Designing an antibody Fv against a Spo0E-like protein

The target was the Spo0E-like sporulation regulatory protein of Metabacillus sediminilitoris.

Target sequence: MILRGILKLSNKIDAHRQDIPTLVQNKGISHPDVITTTQKLSEEIEIMQHIIDSIQSIKNNHTRKSDNESLKQDLRNINKYR

Starting Fv, numbered sequentially along each chain: VH: DVQLQESGPSLVKPSQTLSLTCSVTGDSRKVAIWSWIRKFPGNRLEYMGFVTVDGLTSYNPSLKSRISITRDTSKNQYYLDLNSVTTEDTATYYCANIPFDYWGQGTLVTVSA VL: DIVLTQSPATLSVTPGNSVSLSCRASQSVGTSLHWYQQKSHESPRLLIKYASELQSGIPSRFSGSGSGTDFTLSINSVETEDFGMYFCQQTVGLTATFGGGTKLEIK

Modelled complex:
Amino acid sequence: MILRGILKLSNKIDAHRQDIPTLVQNKGISHPDVITTTQKLSEEIEIMQHIIDSIQSIKNNHTRKSDNESLKQDLRNINKYR
Amino acid sequence: DVQLQESGPSLVKPSQTLSLTCSVTGDSRKVAIWSWIRKFPGNRLEYMGFVTVDGLTSYNPSLKSRISITRDTSKNQYYLDLNSVTTEDTATYYCANIPFDYWGQGTLVTVSA
Amino acid sequence: DIVLTQSPATLSVTPGNSVSLSCRASQSVGTSLHWYQQKSHESPRLLIKYASELQSGIPSRFSGSGSGTDFTLSINSVETEDFGMYFCQQTVGLTATFGGGTKLEIK
């Protein structure tokens, strides 16, 4: 549920990041499609950073063992966007 | 709204690295591409390059390997390093978003012995 | 490199009169040309984007036209707060280029 949502967000981030250089080259840096795509990427990264911060807060203060193993896997998938 | 503020030294010696910071406050979600522009004596504006929130950069070829634009998203700060400066690099330096609708106030940097 | 040539370099006008500022590109920029105002000791302010789109918050006395290589910024009934520098900018591809500017001054 939350893990599946994190993976979907990671895939959106990857897709938008891969699209931006081509959009800039083809349409110019100020084109509305470039601006819109980079704004979506910025929002997705902000949400992901909030999730990472929340996971680290839970890890530092109090975590159950089963929650900890699930969080470790998600952290590996997320850290490539830091 | 979004507010941009440049900071850094106002005097740099030739051959040194000019280092500036752009600090962003307010609704930073509305801006995702950050650029540096400079204005030379005589009112000539030069676009220097950009960085995205995820670290993708692009630089004006006229600056080649002398320029580096980096970021720290946890601090909402964006940085300019310009290496091996000469007196020709004396200018007012601005940070701005792309599509250039938010600008900092500008900071004058003088390169002098 | 794309060169933007602005003319005239200086334009003297009495408040209330209308003016036009020219920007010419060395090669086609389509409609990826933008106009900025910069008053003394201020940062540039975006006026017109994509040749003719008025930026939010800019008075309707400002307008832009053109495409390709020839562009015009028009100011109907110039007001005293309009004096200052005006720059055009192209954003084709990865690098922006600014024109040399037109100074609008009181006559």

No binding measurements enter this account; every structure and effect is a prediction.

The first variant combined heavy V31L and heavy F50Y. V31 had no steady contact with the target, while F50 lay against target I29. When both replacements were applied, predicted binding went up, and this variant became the template. L31 still made no steady contact, and Y50 stayed on I29. Heavy L56 shifted from target P21 to R17, and light G93 lost its backbone hydrogen bond to target I29. These contacts did not explain the gain, and neither replacement could be credited alone.

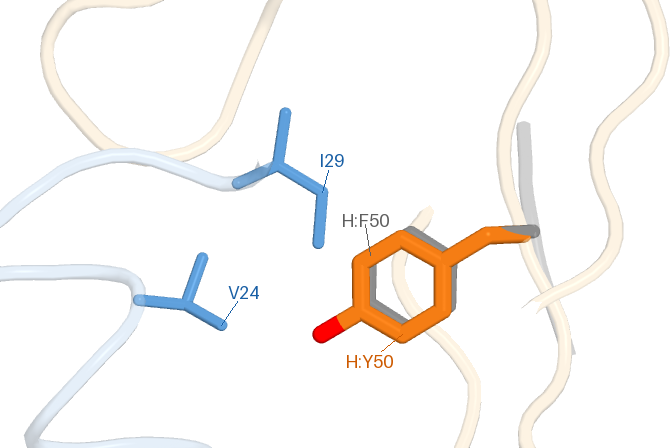
Heavy F50Y near target V24 and I29, with the old side chain in gray, the new one in orange and target residues in blue. Dashes in these pictures mark polar contacts in a single prediction; the discussion ignores those that don't recur across predictions.

Heavy I98A shortened a CDR-H3 side chain that also rested on target I29. The predicted effect was that binding became neither stronger nor weaker, so the template stayed. A98 still reached I29, and heavy Y50 picked up target V24. A small nonpolar residue apparently sufficed here, perhaps because its neighbors shared the work of covering I29.

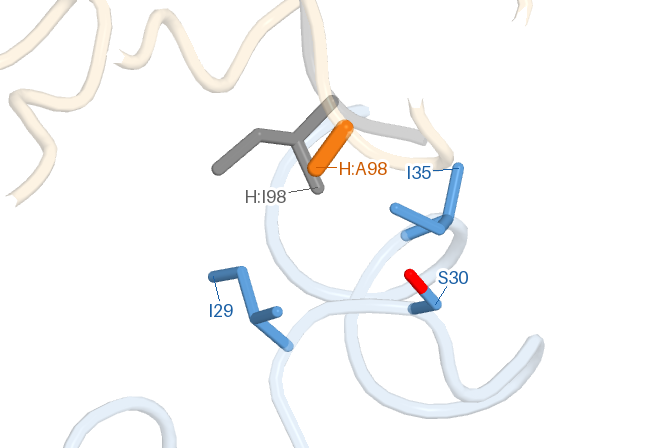
Heavy I98A with target I29, S30 and I35.

Heavy R29H replaced a CDR-H1 arginine that only grazed target S42. Within the binder, this change left predicted affinity about where it was, and it was not kept. H29 had no steady target contact, so there was probably little to gain or lose in this pose.

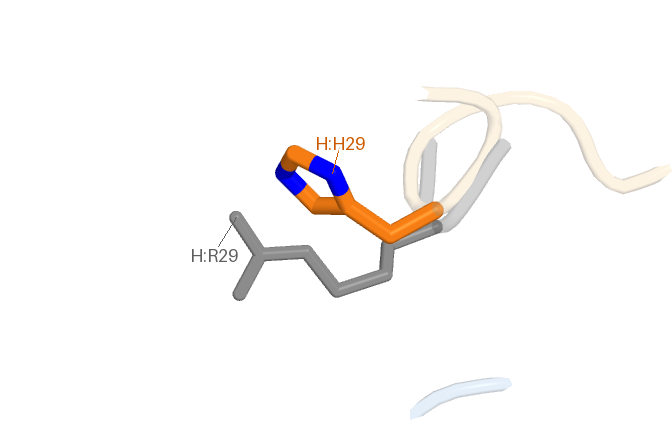
Heavy R29H, with no target residue close enough to be drawn.

The next variant paired heavy I33L with heavy I98F. I33 had rested on target T38, and I98 on target I29. With these replacements applied, expected binding fell sharply, and the template was retained. The complex could not be modelled reliably, leaving no new contacts to interpret. Phenylalanine may have crowded a site where alanine had fitted, or leucine's different branching may have suited position 33 poorly.

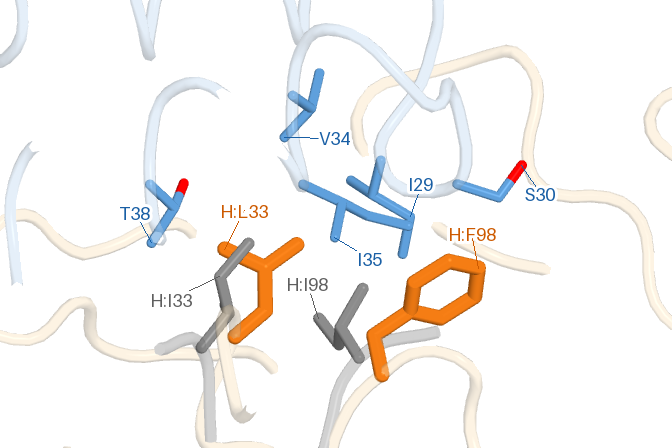
Heavy I33L and I98F with target I29, S30, V34, I35 and T38.

Light Y50S came together with light L94I. Y50 had hydrogen bonded to the backbone of target S30 and H31 and leaned on S30 and P32, while L94 touched target V24 and Q25. The modelled effect was little change in binding, and neither replacement was carried forward. S50 made no steady contact, and heavy P99 lost target S30. However, I94 kept both of leucine's partners, and light G93 regained its backbone bond to target I29, which may have offset the losses.

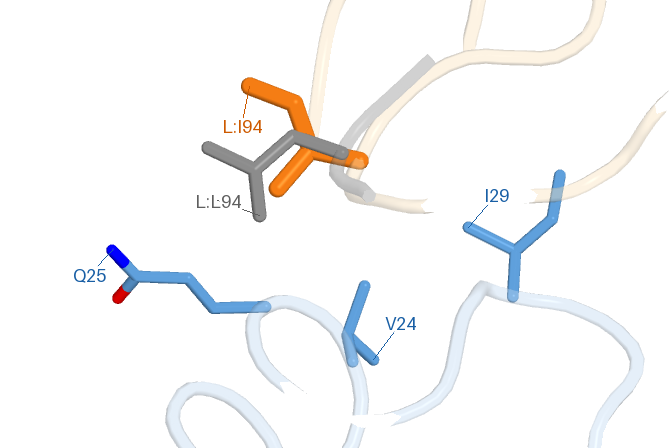
Light L94I with target V24, Q25 and I29.

Heavy R29Y was combined with heavy D54E. R29 had only brushed target S42, whereas D54 formed a salt bridge with target R17 and lay against R17, L41 and I45. Together, these changes decreased the binder's predicted affinity and were dropped. Y29 reached target E46 and E54 kept all of aspartate's contacts, but heavy L56 lost target R17 and heavy P99 lost target S30. The longer glutamate may have nudged the interface out of position, though the tyrosine could also have been responsible.

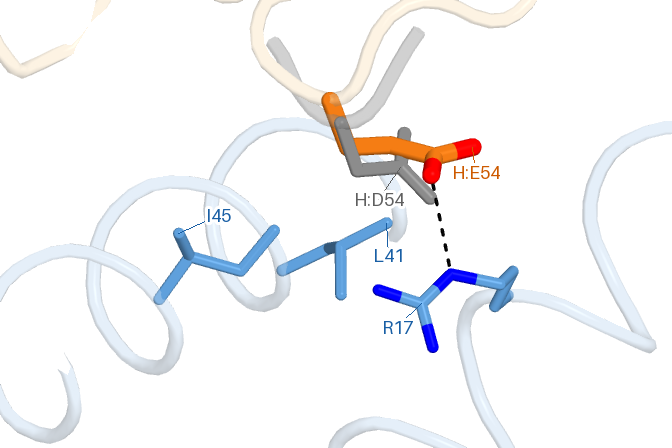
Heavy D54E with target R17, L41 and I45.

Heavy K30L altered a residue that hydrogen bonded to target Q39 through its backbone. When it was applied, computed binding stayed flat, and the template was unchanged. L30 made the same bond. Because main-chain atoms supplied this interaction, exchanging a charged side chain for a nonpolar one probably mattered little.

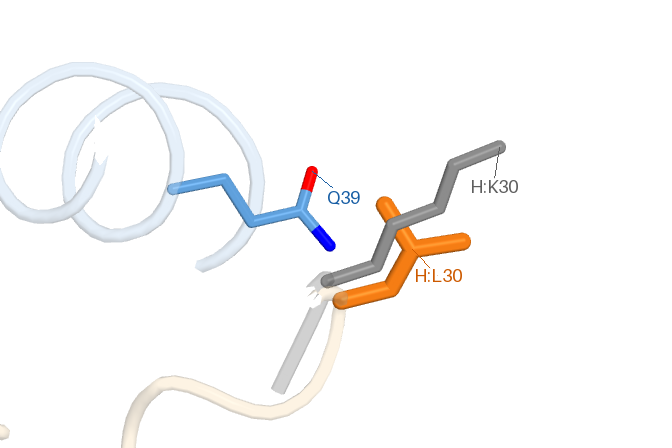
Heavy K30L with target Q39.

Light Y50G removed the tyrosine side chain that lay along target S30 and P32 and bonded to the backbone of S30 and H31. The predicted effect was that binding got weaker, so the template kept its tyrosine. G50 had no steady contact, heavy P99 lost target S30, and heavy L56 lost target R17. The serine variant had given up the same tyrosine contacts without a clear cost, so their loss was not the whole explanation. Glycine may also have loosened the loop, or the accompanying light L94I may have compensated in the earlier case.

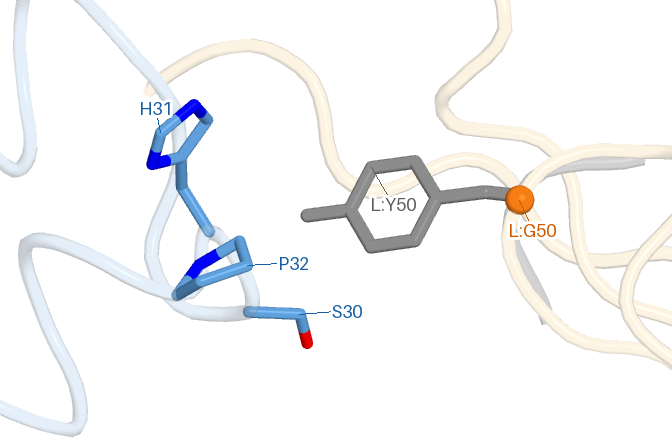
Light Y50G with target S30, H31 and P32.

Heavy P99A replaced the CDR-H3 proline that sat against target S30 and I35. This change greatly decreased the binder's predicted affinity and was discarded. No dependable placement on the target emerged. Proline both restricts the backbone and offers a nonpolar ring, so alanine plausibly cost this short loop its shape as well as its fit against I35.

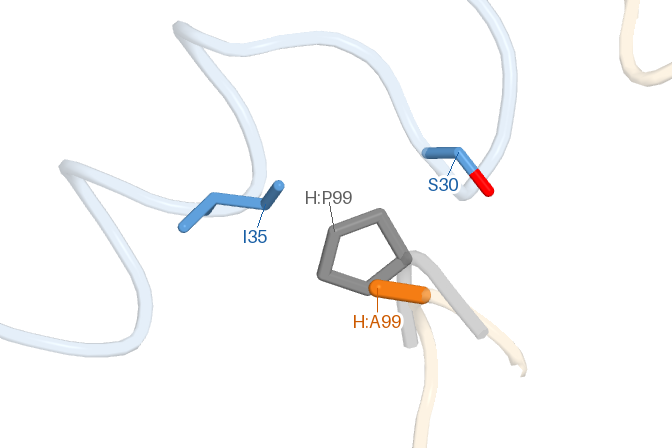
Heavy P99A with target S30 and I35.

Heavy R29H was then tried alongside light L94W. R29 had been in marginal contact with target S42, and L94 had rested on target V24 and Q25. With both applied, predicted binding went up, and the variant became the template. W94 spread over target P21, V24 and Q25 and hydrogen bonded to Q25, while H29 now touched and hydrogen bonded to target E46. Light G93 recovered its backbone bond to target I29, although heavy L56 lost target R17.

Since R29H alone had been neutral, tryptophan was the likelier source of the gain: its broad ring can cover a helix surface while its NH donates a hydrogen bond. It was never tried alone, however, and the histidine may have helped in this new setting.

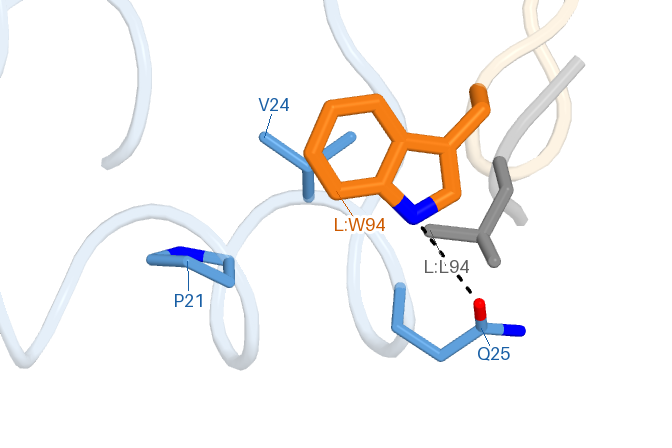
Light L94W with target P21, V24 and Q25.

Heavy L56I changed the branching of a side chain that lightly brushed target I20 and P21. The expected effect was that binding grew neither stronger nor weaker, and leucine was retained. I56 just reached P21, while heavy D54 lost its packing against target R17 and light W94 its packing against target Q25. Position 56 seemed peripheral enough to accept either isomer.

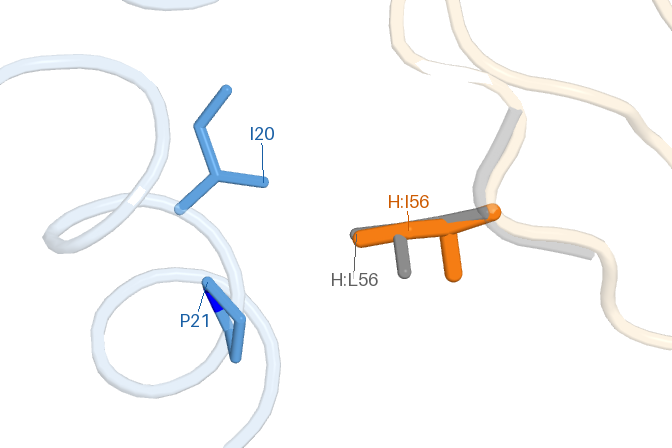
Heavy L56I with target I20 and P21.

Heavy Y50F restored the starting residue at a position where tyrosine lay against target I29. Within the binder, this change increased predicted affinity, giving a new template. F50 touched the same isoleucine, so the contacts offered no clear explanation. A ring without a hydroxyl may have suited this nonpolar site better. The result also hinted that the first variant owed its gain to heavy V31L, although the surrounding sequence had changed since then.

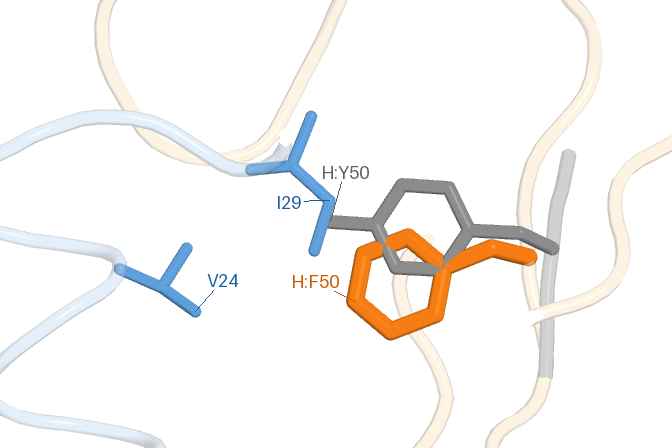
Heavy Y50F with target V24 and I29.

Heavy D54E was next paired with light W94M. D54 had formed the salt bridge to target R17 and touched L41, and W94 had covered target P21, V24 and Q25, with a hydrogen bond to Q25. When these replacements were applied, expected binding dropped steeply, and both were rejected. E54 touched R17 and L41 but made no salt bridge, M94 lost P21 and the hydrogen bond, and heavy T52 came away from target T38. Polar interactions thus disappeared at separate sites, and either loss could have driven the decline.

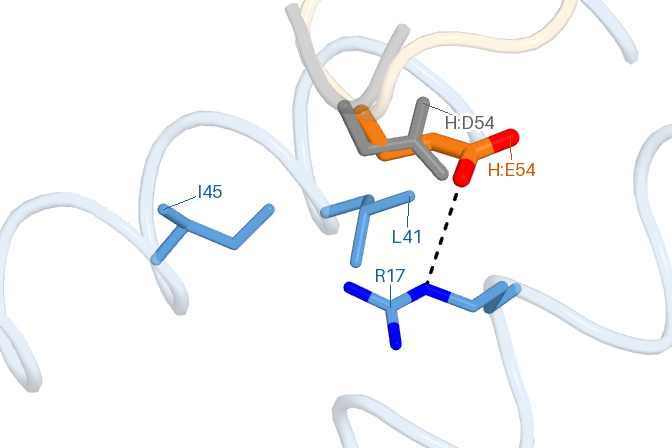
Heavy D54E with target R17, L41 and I45.

Another variant joined heavy K30I to light V92N. K30 had bonded through its backbone to target Q39, and V92 had skimmed target G28. The computed effect on binding was negligible, and the template stood. I30 kept the backbone bond, and N92 remained at the fringe of G28. Light H34, Y50 and T91 each gained a hydrogen bond to target S30, while heavy I33 lost target I29. Extra hydrogen bonds need not bring a net gain, since polar groups must give up water to form them.

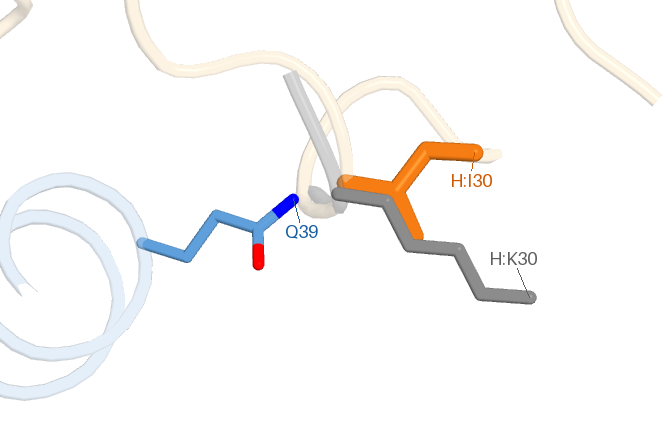
Heavy K30I with target Q39.

Heavy F50V was combined with light T91S. F50 had rested on target I29, and T91 on target S30. These changes greatly decreased the binder's predicted affinity and were not kept. V50 had no steady contact, and S91 only skimmed target K27 through S30. Light W94 gained target I29 but lost Q25 entirely, while heavy L56 gained target P21 and heavy T52 lost target T38. Shrinking both side chains probably left the target loop poorly supported, though their separate effects were unknown.

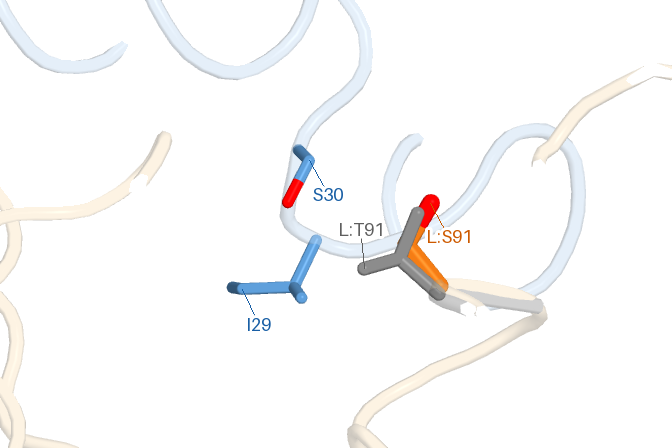
Light T91S with target I29 and S30.

The best design overall was the template produced by heavy Y50F. It differed from the start by heavy R29H, heavy V31L and light L94W, and was predicted to bind far better, with moderate confidence in the modelled interface.

Final sequence: VH: DVQLQESGPSLVKPSQTLSLTCSVTGDSHKLAIWSWIRKFPGNRLEYMGFVTVDGLTSYNPSLKSRISITRDTSKNQYYLDLNSVTTEDTATYYCANIPFDYWGQGTLVTVSA VL: DIVLTQSPATLSVTPGNSVSLSCRASQSVGTSLHWYQQKSHESPRLLIKYASELQSGIPSRFSGSGSGTDFTLSINSVETEDFGMYFCQQTVGWTATFGGGTKLEIK

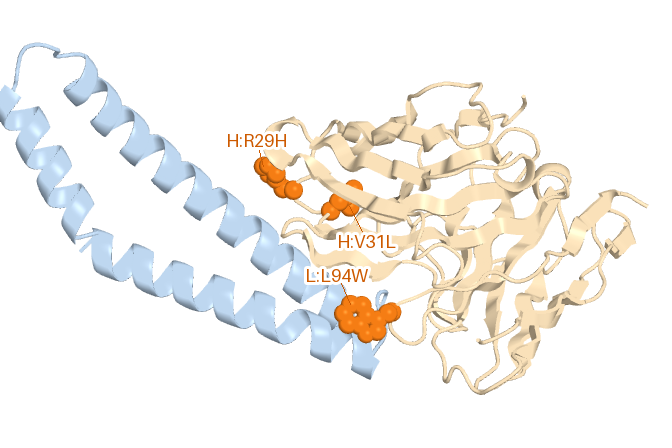
The final complex, with the target in pale blue, the binder in pale orange and side chains that differ from the start as orange spheres.

The predictions favored a binder that enclosed the target loop around I29 and S30 while holding the neighboring helices. At target I29 they favored an aromatic ring at heavy 50, preferably phenylalanine, supported by isoleucine at heavy 33 and isoleucine or alanine at heavy 98. Proline at heavy 99, against target I35, had the clearest individual support. The best design also held the loop with light Y50, T91 and the backbone of G93. On the helices, the models favored tryptophan at light 94 for target P21, V24 and Q25, and the short acidic side chain of heavy D54 for target R17. Heavy H29 bonded to target E46 and heavy L31 made no steady contact, but neither had a benefit established on its own. Heavy 30 and 56 and light 92 tolerated the replacements tried.

The predictions argued against alanine at heavy 99 and glycine at light 50. They also disfavored both variants carrying heavy D54E, one of which removed light W94, and the pairs heavy I33L with I98F and heavy F50V with light T91S, without showing which member of each pair was to blame.